Side-chain replacements in an antibody against a BolA family protein

The target was a BolA family transcriptional regulator from Alphaproteobacteria. Its site combined a helical face, an adjoining strand and nearby histidine-bearing loops.

Target sequence: MLKAQRIEEALKKVFQESSIDIVNDSEAHRGHAGYTDGETHFKVSIKSSKFSGMSRLQKHRCVHEALGPKLLSEIHALELQLTED

Starting antibody Fv: VH: QVQLVESGGGVVRPGRSLRLSCAASGFTLSDYDMNWVRQAPGKGLEWVAYIKYDGSEKYYRDSVKGRFTISRDDSKNTLYLQMNSLRTEDTAVYYCARLFVTSDDSPFRAYIMEVWGLGTTVTVSS VL: DIVMTQSPLSLSVTPGEPASISCRSSQSVDDEDEVNGADWYLQKPGHSPQLLIYLISVRASGVPDRFSGSGSGTEYTLKISRVEAEDVGVYYCMQEHGNTFTFGQGTKLEIK

A model of the two together, with the target as the first chain:
Amino acid sequence: MLKAQRIEEALKKVFQESSIDIVNDSEAHRGHAGYTDGETHFKVSIKSSKFSGMSRLQKHRCVHEALGPKLLSEIHALELQLTED
Amino acid sequence: QVQLVESGGGVVRPGRSLRLSCAASGFTLSDYDMNWVRQAPGKGLEWVAYIKYDGSEKYYRDSVKGRFTISRDDSKNTLYLQMNSLRTEDTAVYYCARLFVTSDDSPFRAYIMEVWGLGTTVTVSS
Amino acid sequence: DIVMTQSPLSLSVTPGEPASISCRSSQSVDDEDEVNGADWYLQKPGHSPQLLIYLISVRASGVPDRFSGSGSGTEYTLKISRVEAEDVGVYYCMQEHGNTFTFGQGTKLEIK
């Protein structure tokens, strides 16, 4: 299963009835010998009423907790776009 | 399995140079931002230098600017710290650390040192 | 540059009892949207540092839930609900500002 699918599944458990968009942004790494991984950098956009009243830091924590440490340890960077409905 | 192993430490006199290496295995170094962090004997942790995953940005603590250079060689999966004009206060165990980065469209950025090397010892003495 | 000030610098704790470590950043906070988080690291005797907590309160992989972090503004706290023998070591808070990184002085935790 692709990491984008695993990310989406984990986020859907927490952000039910929300708009979730995930872009694999890993193509930025080139000239790379140990390649094949293509699943290292992700842009995640979530539009959700769950973010109501949350600070930017609280929104980031909410996403990290939803993904969990196992999945987070398998990716390298997250660019988040987290907006209230 | 993910691992960072530093080497190149030793005993040198003040004013000399050393080059530290940090060999990465189990992951692709060019995907990650990296730090060097040091610890003088009996003292706390002290950040030394940062390099962005593509090498386009480098930052240093003030006390090492102009003397130390962080670099990476992606073909060797290795991070380097060139240390020139060494001083006795540079005596420390040097660690490399792999960063996880989270950010958004605003100026918010968090840098998380999730994987640390084993350390290599640099002793600068007369 | 910022300064991270830890308190206490040394703790001696009976096994099974709680422990609390404070960290204060010299950098003042304008509002919650610009809060720089704090991370916590543990260095066990003879070992490299390891990440415990990041973004103030998120536990790293493999970190037991007896560890928790909290804080806001310039004040951050690491709590251990029940100290165990393997928790011995030096605890550091850390904050990033302007692409530079600052550790606190460290808090040495020992078992009574």

Numbering runs sequentially along each chain shown. Antibody residues are marked heavy or light, and all others belong to the target. Every structure and binding outcome here came from a predictive model, and none was measured. Each mutant was compared with the baseline, the best design up to that point.

1. Heavy Tyr32Lys + light Leu55Asn replaced a ring resting on target His76 and a leucine lying against Leu57, Arg61 and His64. Per the model, the pair probably impaired recognition severely, and it was dropped. No reliable pose emerged. Lost nonpolar packing was a plausible cause, though either replacement could have been responsible.

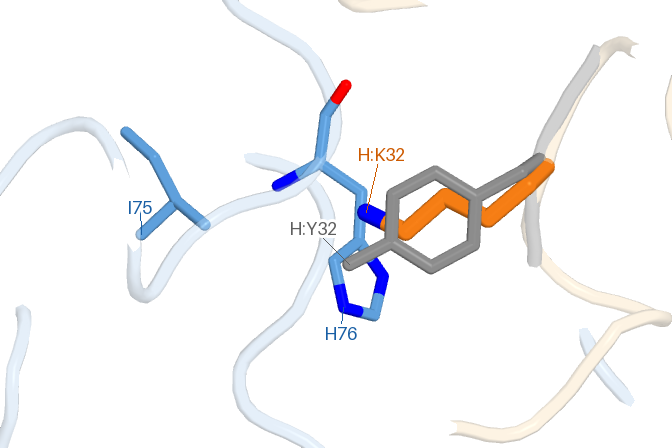
Heavy Tyr32Lys overlaid near target Ile75 and His76, with the old side chain gray, the new one orange and target residues blue. Throughout, dashed lines are the polar contacts of just the one model drawn; the text goes by what most predictions agree on, which may be fewer bonds.

2. Heavy Ser30Gly + heavy Asp104Asn changed a serine hydrogen-bonded to target His32 and an aspartate that formed a salt bridge with Arg56 and a hydrogen bond with His60. Under these replacements, predicted affinity moved downward, so the baseline stayed. The pose was uncertain, but a neutral amide cannot form a salt bridge, which may have contributed.

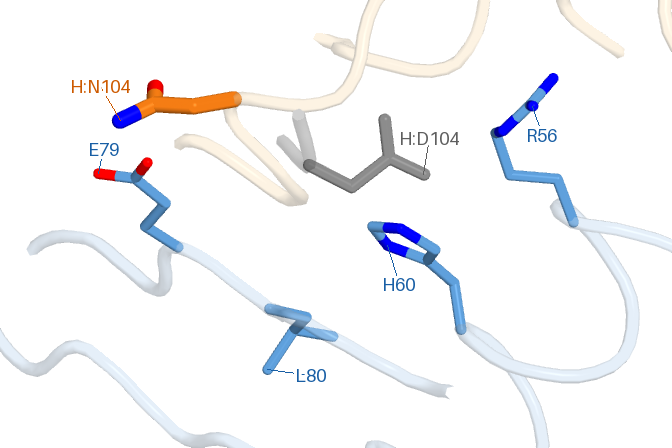
Heavy Asp104Asn overlaid near target Arg56 and His60.

3. Heavy Arg98Tyr + light Val58Asn altered an arginine that grazed target Ser73 and a valine set against Arg61. Modelled affinity afterward stood below that of the baseline, and neither was kept. The antibody could not be placed confidently. Asparagine perhaps suited the hydrocarbon stem of Arg61 less well than valine.

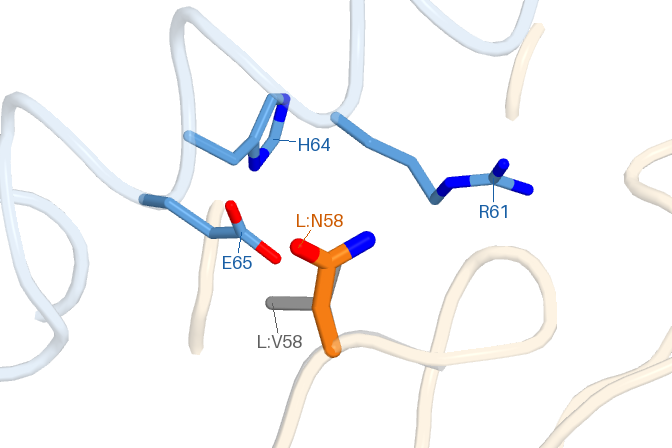
Light Val58Asn overlaid near target Arg61, His64 and Glu65.

4. Light Ile56Thr + light Val58Phe changed the CDR-L2 residues touching target Leu57 and Arg61, respectively. This mutant's predicted affinity decreased relative to the baseline, and it was set aside. Without a dependable pose, crowding by the rigid phenyl ring remained only a possibility.

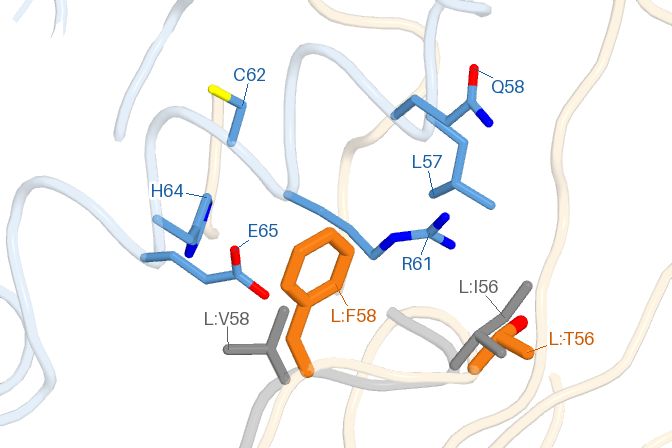
Light Ile56Thr + light Val58Phe overlaid near target Leu57, Arg61 and His64.

5. Heavy Asp31Ser + light Glu34Ser replaced two acids, the first against target Thr40 and the second without a steady partner. Per the model, the pair probably enhanced recognition, and it became the baseline. Heavy Ser31 still met Thr40, light Ser34 brushed Leu57, and heavy Thr102 gained a hydrogen bond to the Leu78 backbone. Removing charges that had no counterpart on the target may have lowered the cost of shedding water.

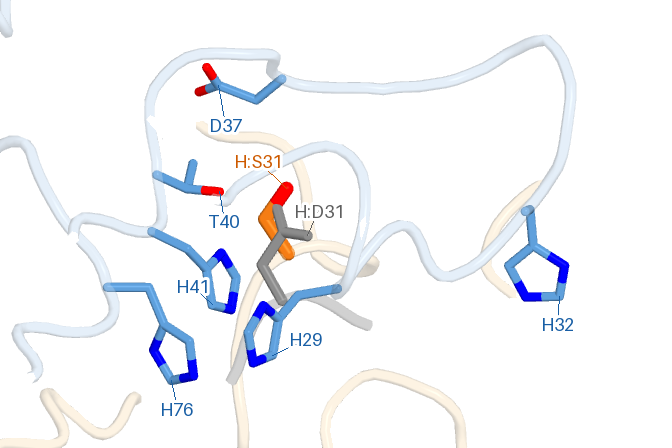
Heavy Asp31Ser with target Thr40, His41 and His76.

6. Heavy Asp33Asn + heavy Val101Gln + heavy Ser103Arg + light Ile56Leu spanned three loops. The aspartate had hydrogen-bonded to target His76, the valine and serine had paired backbone to backbone with His76, Leu78 and Leu80, and the isoleucine had touched Leu57. Under this set, expected affinity moved sharply downward, and the baseline held. No trustworthy pose remained. Longer side chains might have disturbed the strand pairing.

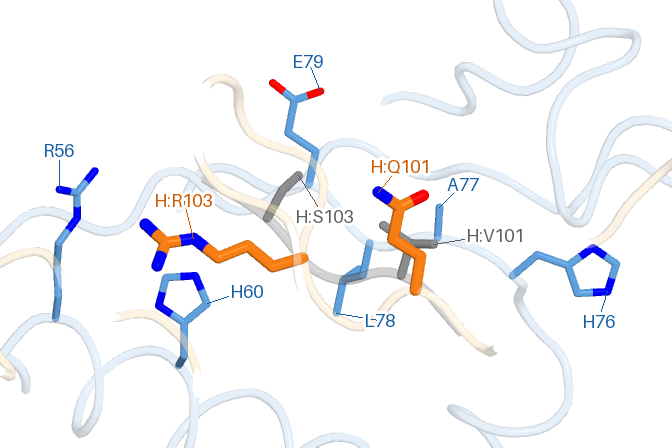
Heavy Val101Gln + heavy Ser103Arg with target His76, Ala77, Leu78 and Glu79.

7. Heavy Thr102Ile + heavy Asp104Asn + light Glu32Val + light Val35Tyr changed heavy residues hydrogen-bonded to target His64, Leu78 and His60, and light residues skimming Ser55 and Arg56. Predicted affinity then stood far below that of the baseline, so all were discarded. The new contacts were unclear, but isoleucine lacks threonine's hydroxyl, a plausible part of the loss.

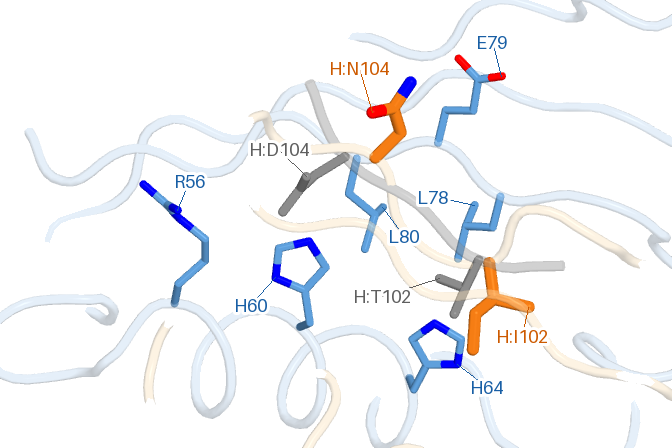
Heavy Thr102Ile + heavy Asp104Asn with target His60, His64 and Leu78.

8. Heavy Val101Leu + heavy Glu114Asp lengthened the strand-pairing valine, which rested on target Ala77, and shortened an acid at the fringe of Leu72 and Ser73. The mutant's computed affinity decreased greatly relative to the baseline, and it was dropped. It had no convincing pose. Valine's branching near the backbone favors an extended strand, so even leucine may have been a poor substitute.

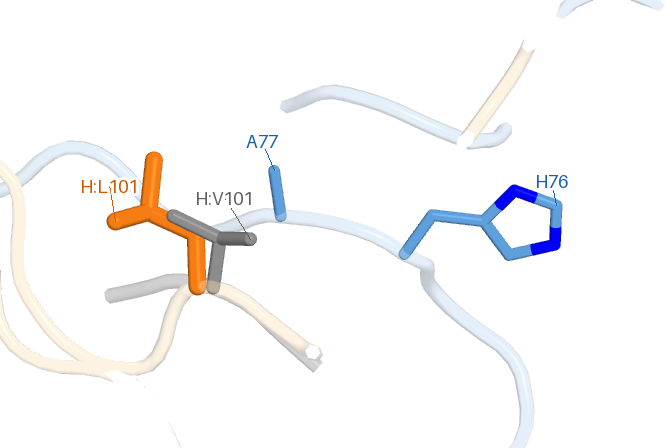
Heavy Val101Leu with target His76 and Ala77.

9. Heavy Tyr53Ser + heavy Asp104Leu replaced a ring against target His29 and the aspartate bonded to His60. Per the model, this probably impaired recognition, leaving the baseline unchanged. Heavy Ser53 found no steady partner, heavy Leu104 lay against Glu79, and heavy Asp33 lost its hydrogen bonds to His76. A new salt bridge from heavy Asp105 to Arg56 and extra packing elsewhere apparently did not compensate.

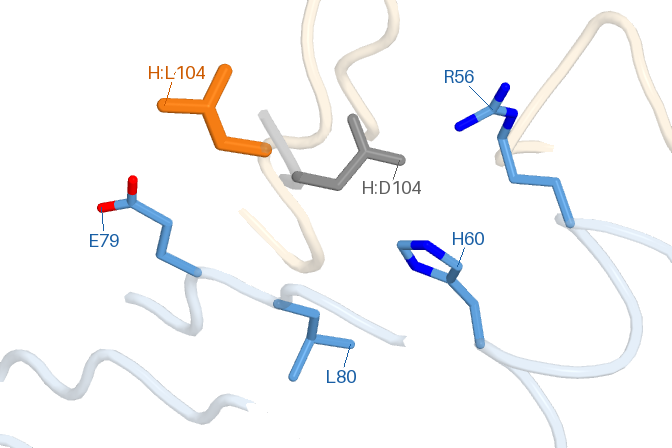
Heavy Asp104Leu with target Arg56, His60 and Glu79.

10. Heavy Thr102Lys + light Tyr54Asn changed two residues that each touched and hydrogen-bonded to target His64. Under this pair, predicted affinity moved steeply downward, and neither was retained. The pose was unresolved. Disturbing both hydroxyl-bearing partners of one histidine was a likely cause.

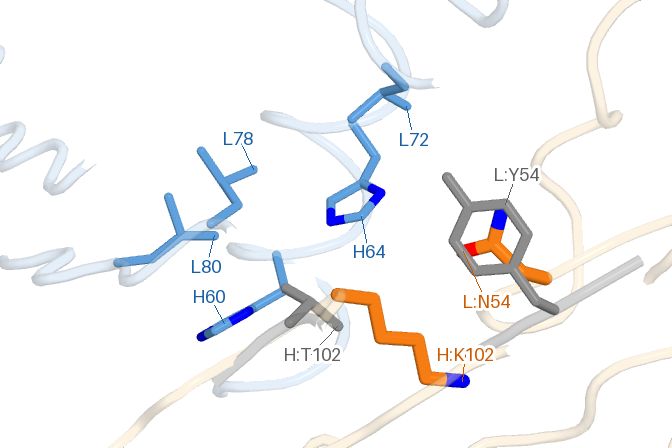
Heavy Thr102Lys + light Tyr54Asn with target His60, His64 and Leu78.

11. Heavy Thr102Leu + light Leu55Asp replaced the same threonine and a leucine that also leaned on target His64. Modelled affinity afterward stood far below that of the baseline, which was kept. No reliable pose was found. Losing a hydroxyl while putting charge into a packing position may have mismatched both contacts.

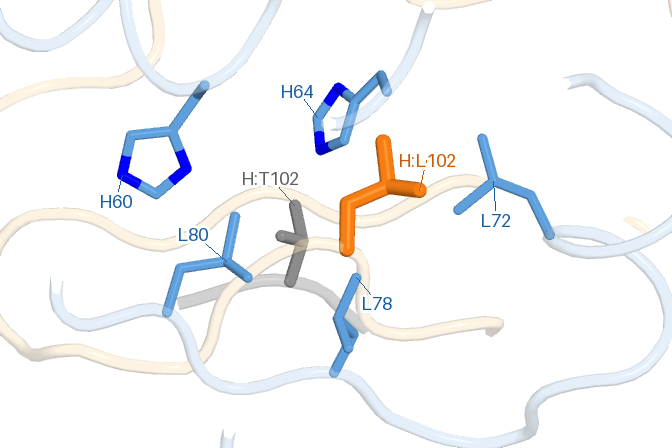
Heavy Thr102Leu with target His60, His64 and Leu78.

12. Heavy Asp33His + heavy Ser103His altered the aspartate bonded to target His76 and the serine paired with Leu78 and Leu80. This mutant's predicted affinity decreased relative to the baseline, and it was not adopted. Heavy His103 kept the backbone bonds and added packing against Glu79, but heavy His33 made no steady contact and heavy Leu99 lost its backbone bond to His76. A looser hold on His76 seemed the likelier cause.

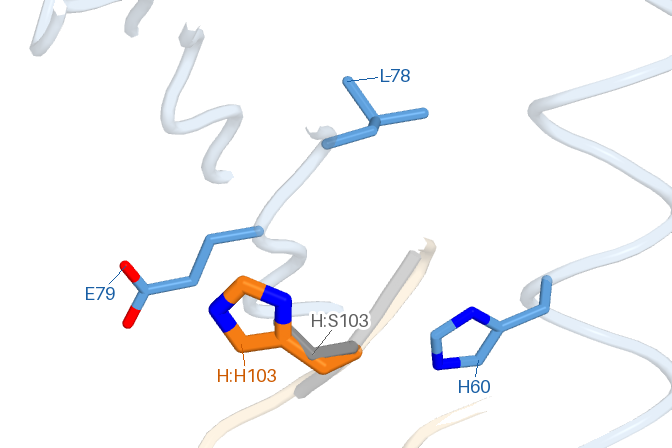
Heavy Ser103His with target His60, Leu78 and Glu79.

13. Heavy Tyr53Glu + light Asn36Thr + light Ile56Asp + light Val58Leu changed the tyrosine on target His29, an asparagine with no stable contact, the isoleucine on Leu57 and the valine on Arg61. Per the model, the set probably enhanced recognition, and it became the baseline. Heavy Glu53 hydrogen-bonded to His29 and His41, light Thr36 grazed Leu57, light Asp56 formed a salt bridge with Arg61, and light Leu58 reached across Arg61, His64 and Glu65. Together these gains seemingly outweighed losses that included the bonds from heavy Asp33 to His76.

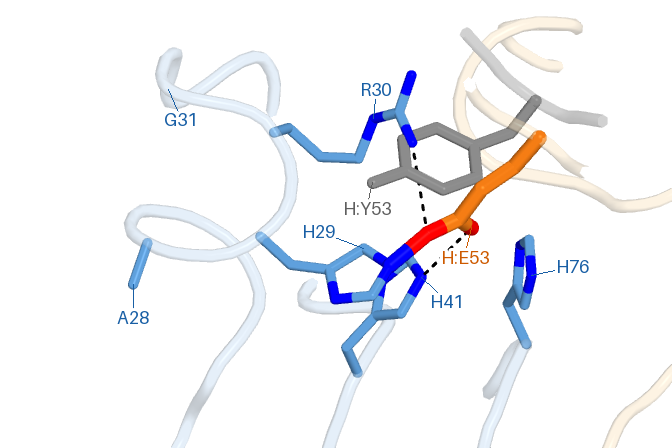
Heavy Tyr53Glu with target His29, His41 and His76.

14. Heavy Ser31Tyr + heavy Thr102Ile + light Leu58Trp + light Ser61Met enlarged four residues. The first now touched target His76, the second bonded to His60 and His64, the third lay along the helix, and the fourth brushed Pro69. Under these replacements, computed affinity moved far downward, and the baseline stayed. The pose was uncertain, leaving both crowding and the missing threonine hydroxyl as possible causes.

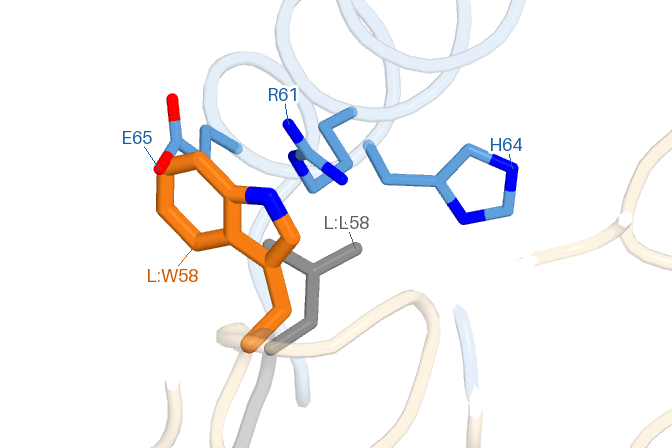
Light Leu58Trp overlaid near target Arg61, His64 and Glu65.

15. Heavy Phe100Asp + light Asp56Asn replaced a ring nestled among target His64, Ile75, His76, Ala77 and Leu78, and the acid paired with Arg61. Predicted affinity then stood far below that of the baseline, and the pair was rejected. The pose shifted, both new residues made only glancing contacts, and heavy Thr102 lost its bonds to His60 and His64. A carboxylate was presumably ill suited to that largely nonpolar patch, and the salt bridge was gone too.

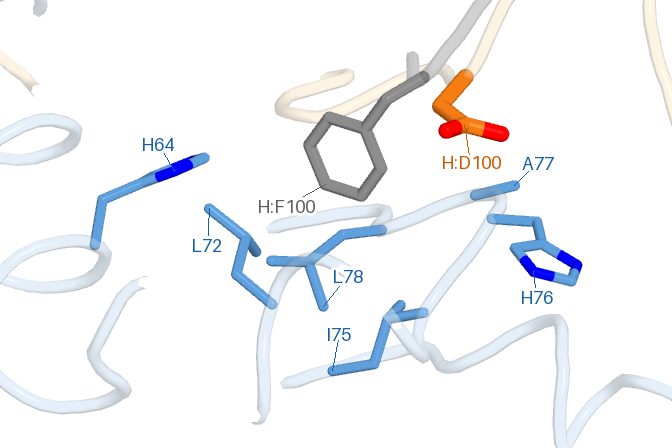
Heavy Phe100Asp with target His64, Leu72, Ile75, His76 and Leu78.

16. Light Asp31Ser + light Glu32Asp changed an acid without a steady partner and another resting on target Ser55. This mutant's predicted affinity increased relative to the baseline, and both replacements were kept. Neither new residue touched the target steadily, and heavy Glu53 lost its packing against His41, so the contacts did not explain the gain.

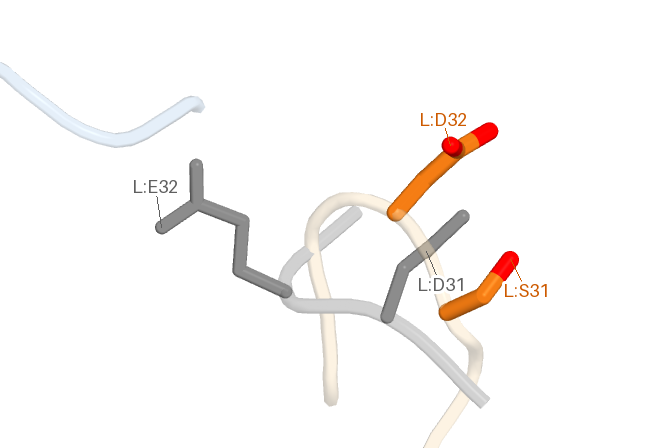
Light Asp31Ser + light Glu32Asp in overlay, with no target residue near enough to draw.

The best design overall was mutant 16: VH: QVQLVESGGGVVRPGRSLRLSCAASGFTLSSYDMNWVRQAPGKGLEWVAYIKEDGSEKYYRDSVKGRFTISRDDSKNTLYLQMNSLRTEDTAVYYCARLFVTSDDSPFRAYIMEVWGLGTTVTVSS VL: DIVMTQSPLSLSVTPGEPASISCRSSQSVDSDDSVTGADWYLQKPGHSPQLLIYLDSLRASGVPDRFSGSGSGTEYTLKISRVEAEDVGVYYCMQEHGNTFTFGQGTKLEIK

It carried heavy Asp31Ser + heavy Tyr53Glu + light Asp31Ser + light Glu32Asp + light Glu34Ser + light Asn36Thr + light Ile56Asp + light Val58Leu. It was predicted to bind far better than the starting antibody, with moderate confidence in the modelled interface.

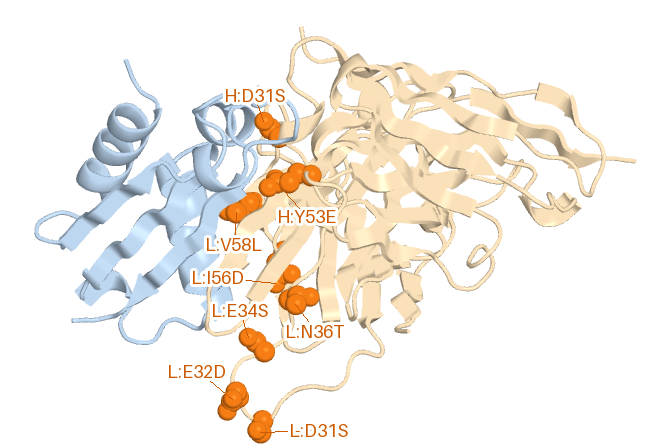
The final complex, with the target pale blue, the antibody pale orange and side chains that differ from the start as orange spheres.

Against this target, the predictions favored an unchanged CDR-H3 core. Heavy Phe100 supplied an aromatic ring for the patch around Leu72, Ile75 and Leu78, and compact heavy Val101 and heavy Ser103 paired with the target strand. Heavy Thr102 offered a small hydroxyl side chain to His60 and His64, and heavy Asp104 an acid to His60. Heavy Phe108, never varied, covered Arg56, Leu57 and His60.

Around that core, the predictions favored acids with partners: heavy Asp33, bonded to His76 again in the final model, heavy Glu53 among His29, His41 and His76, and light Asp56 at Arg61. Light Tyr54, light Leu55 and a medium-sized aliphatic residue at light 58 suited the helix, while serine appeared preferable to unpaired acids at heavy 31, light 31 and light 34. The predictions disfavored mutants with charge at heavy 100, larger residues at heavy 101 to 103, no acid at heavy 33 or 104, polar residues at light 55, or aromatic rings at light 58. Because every mutant combined replacements, each single-position preference remained an inference.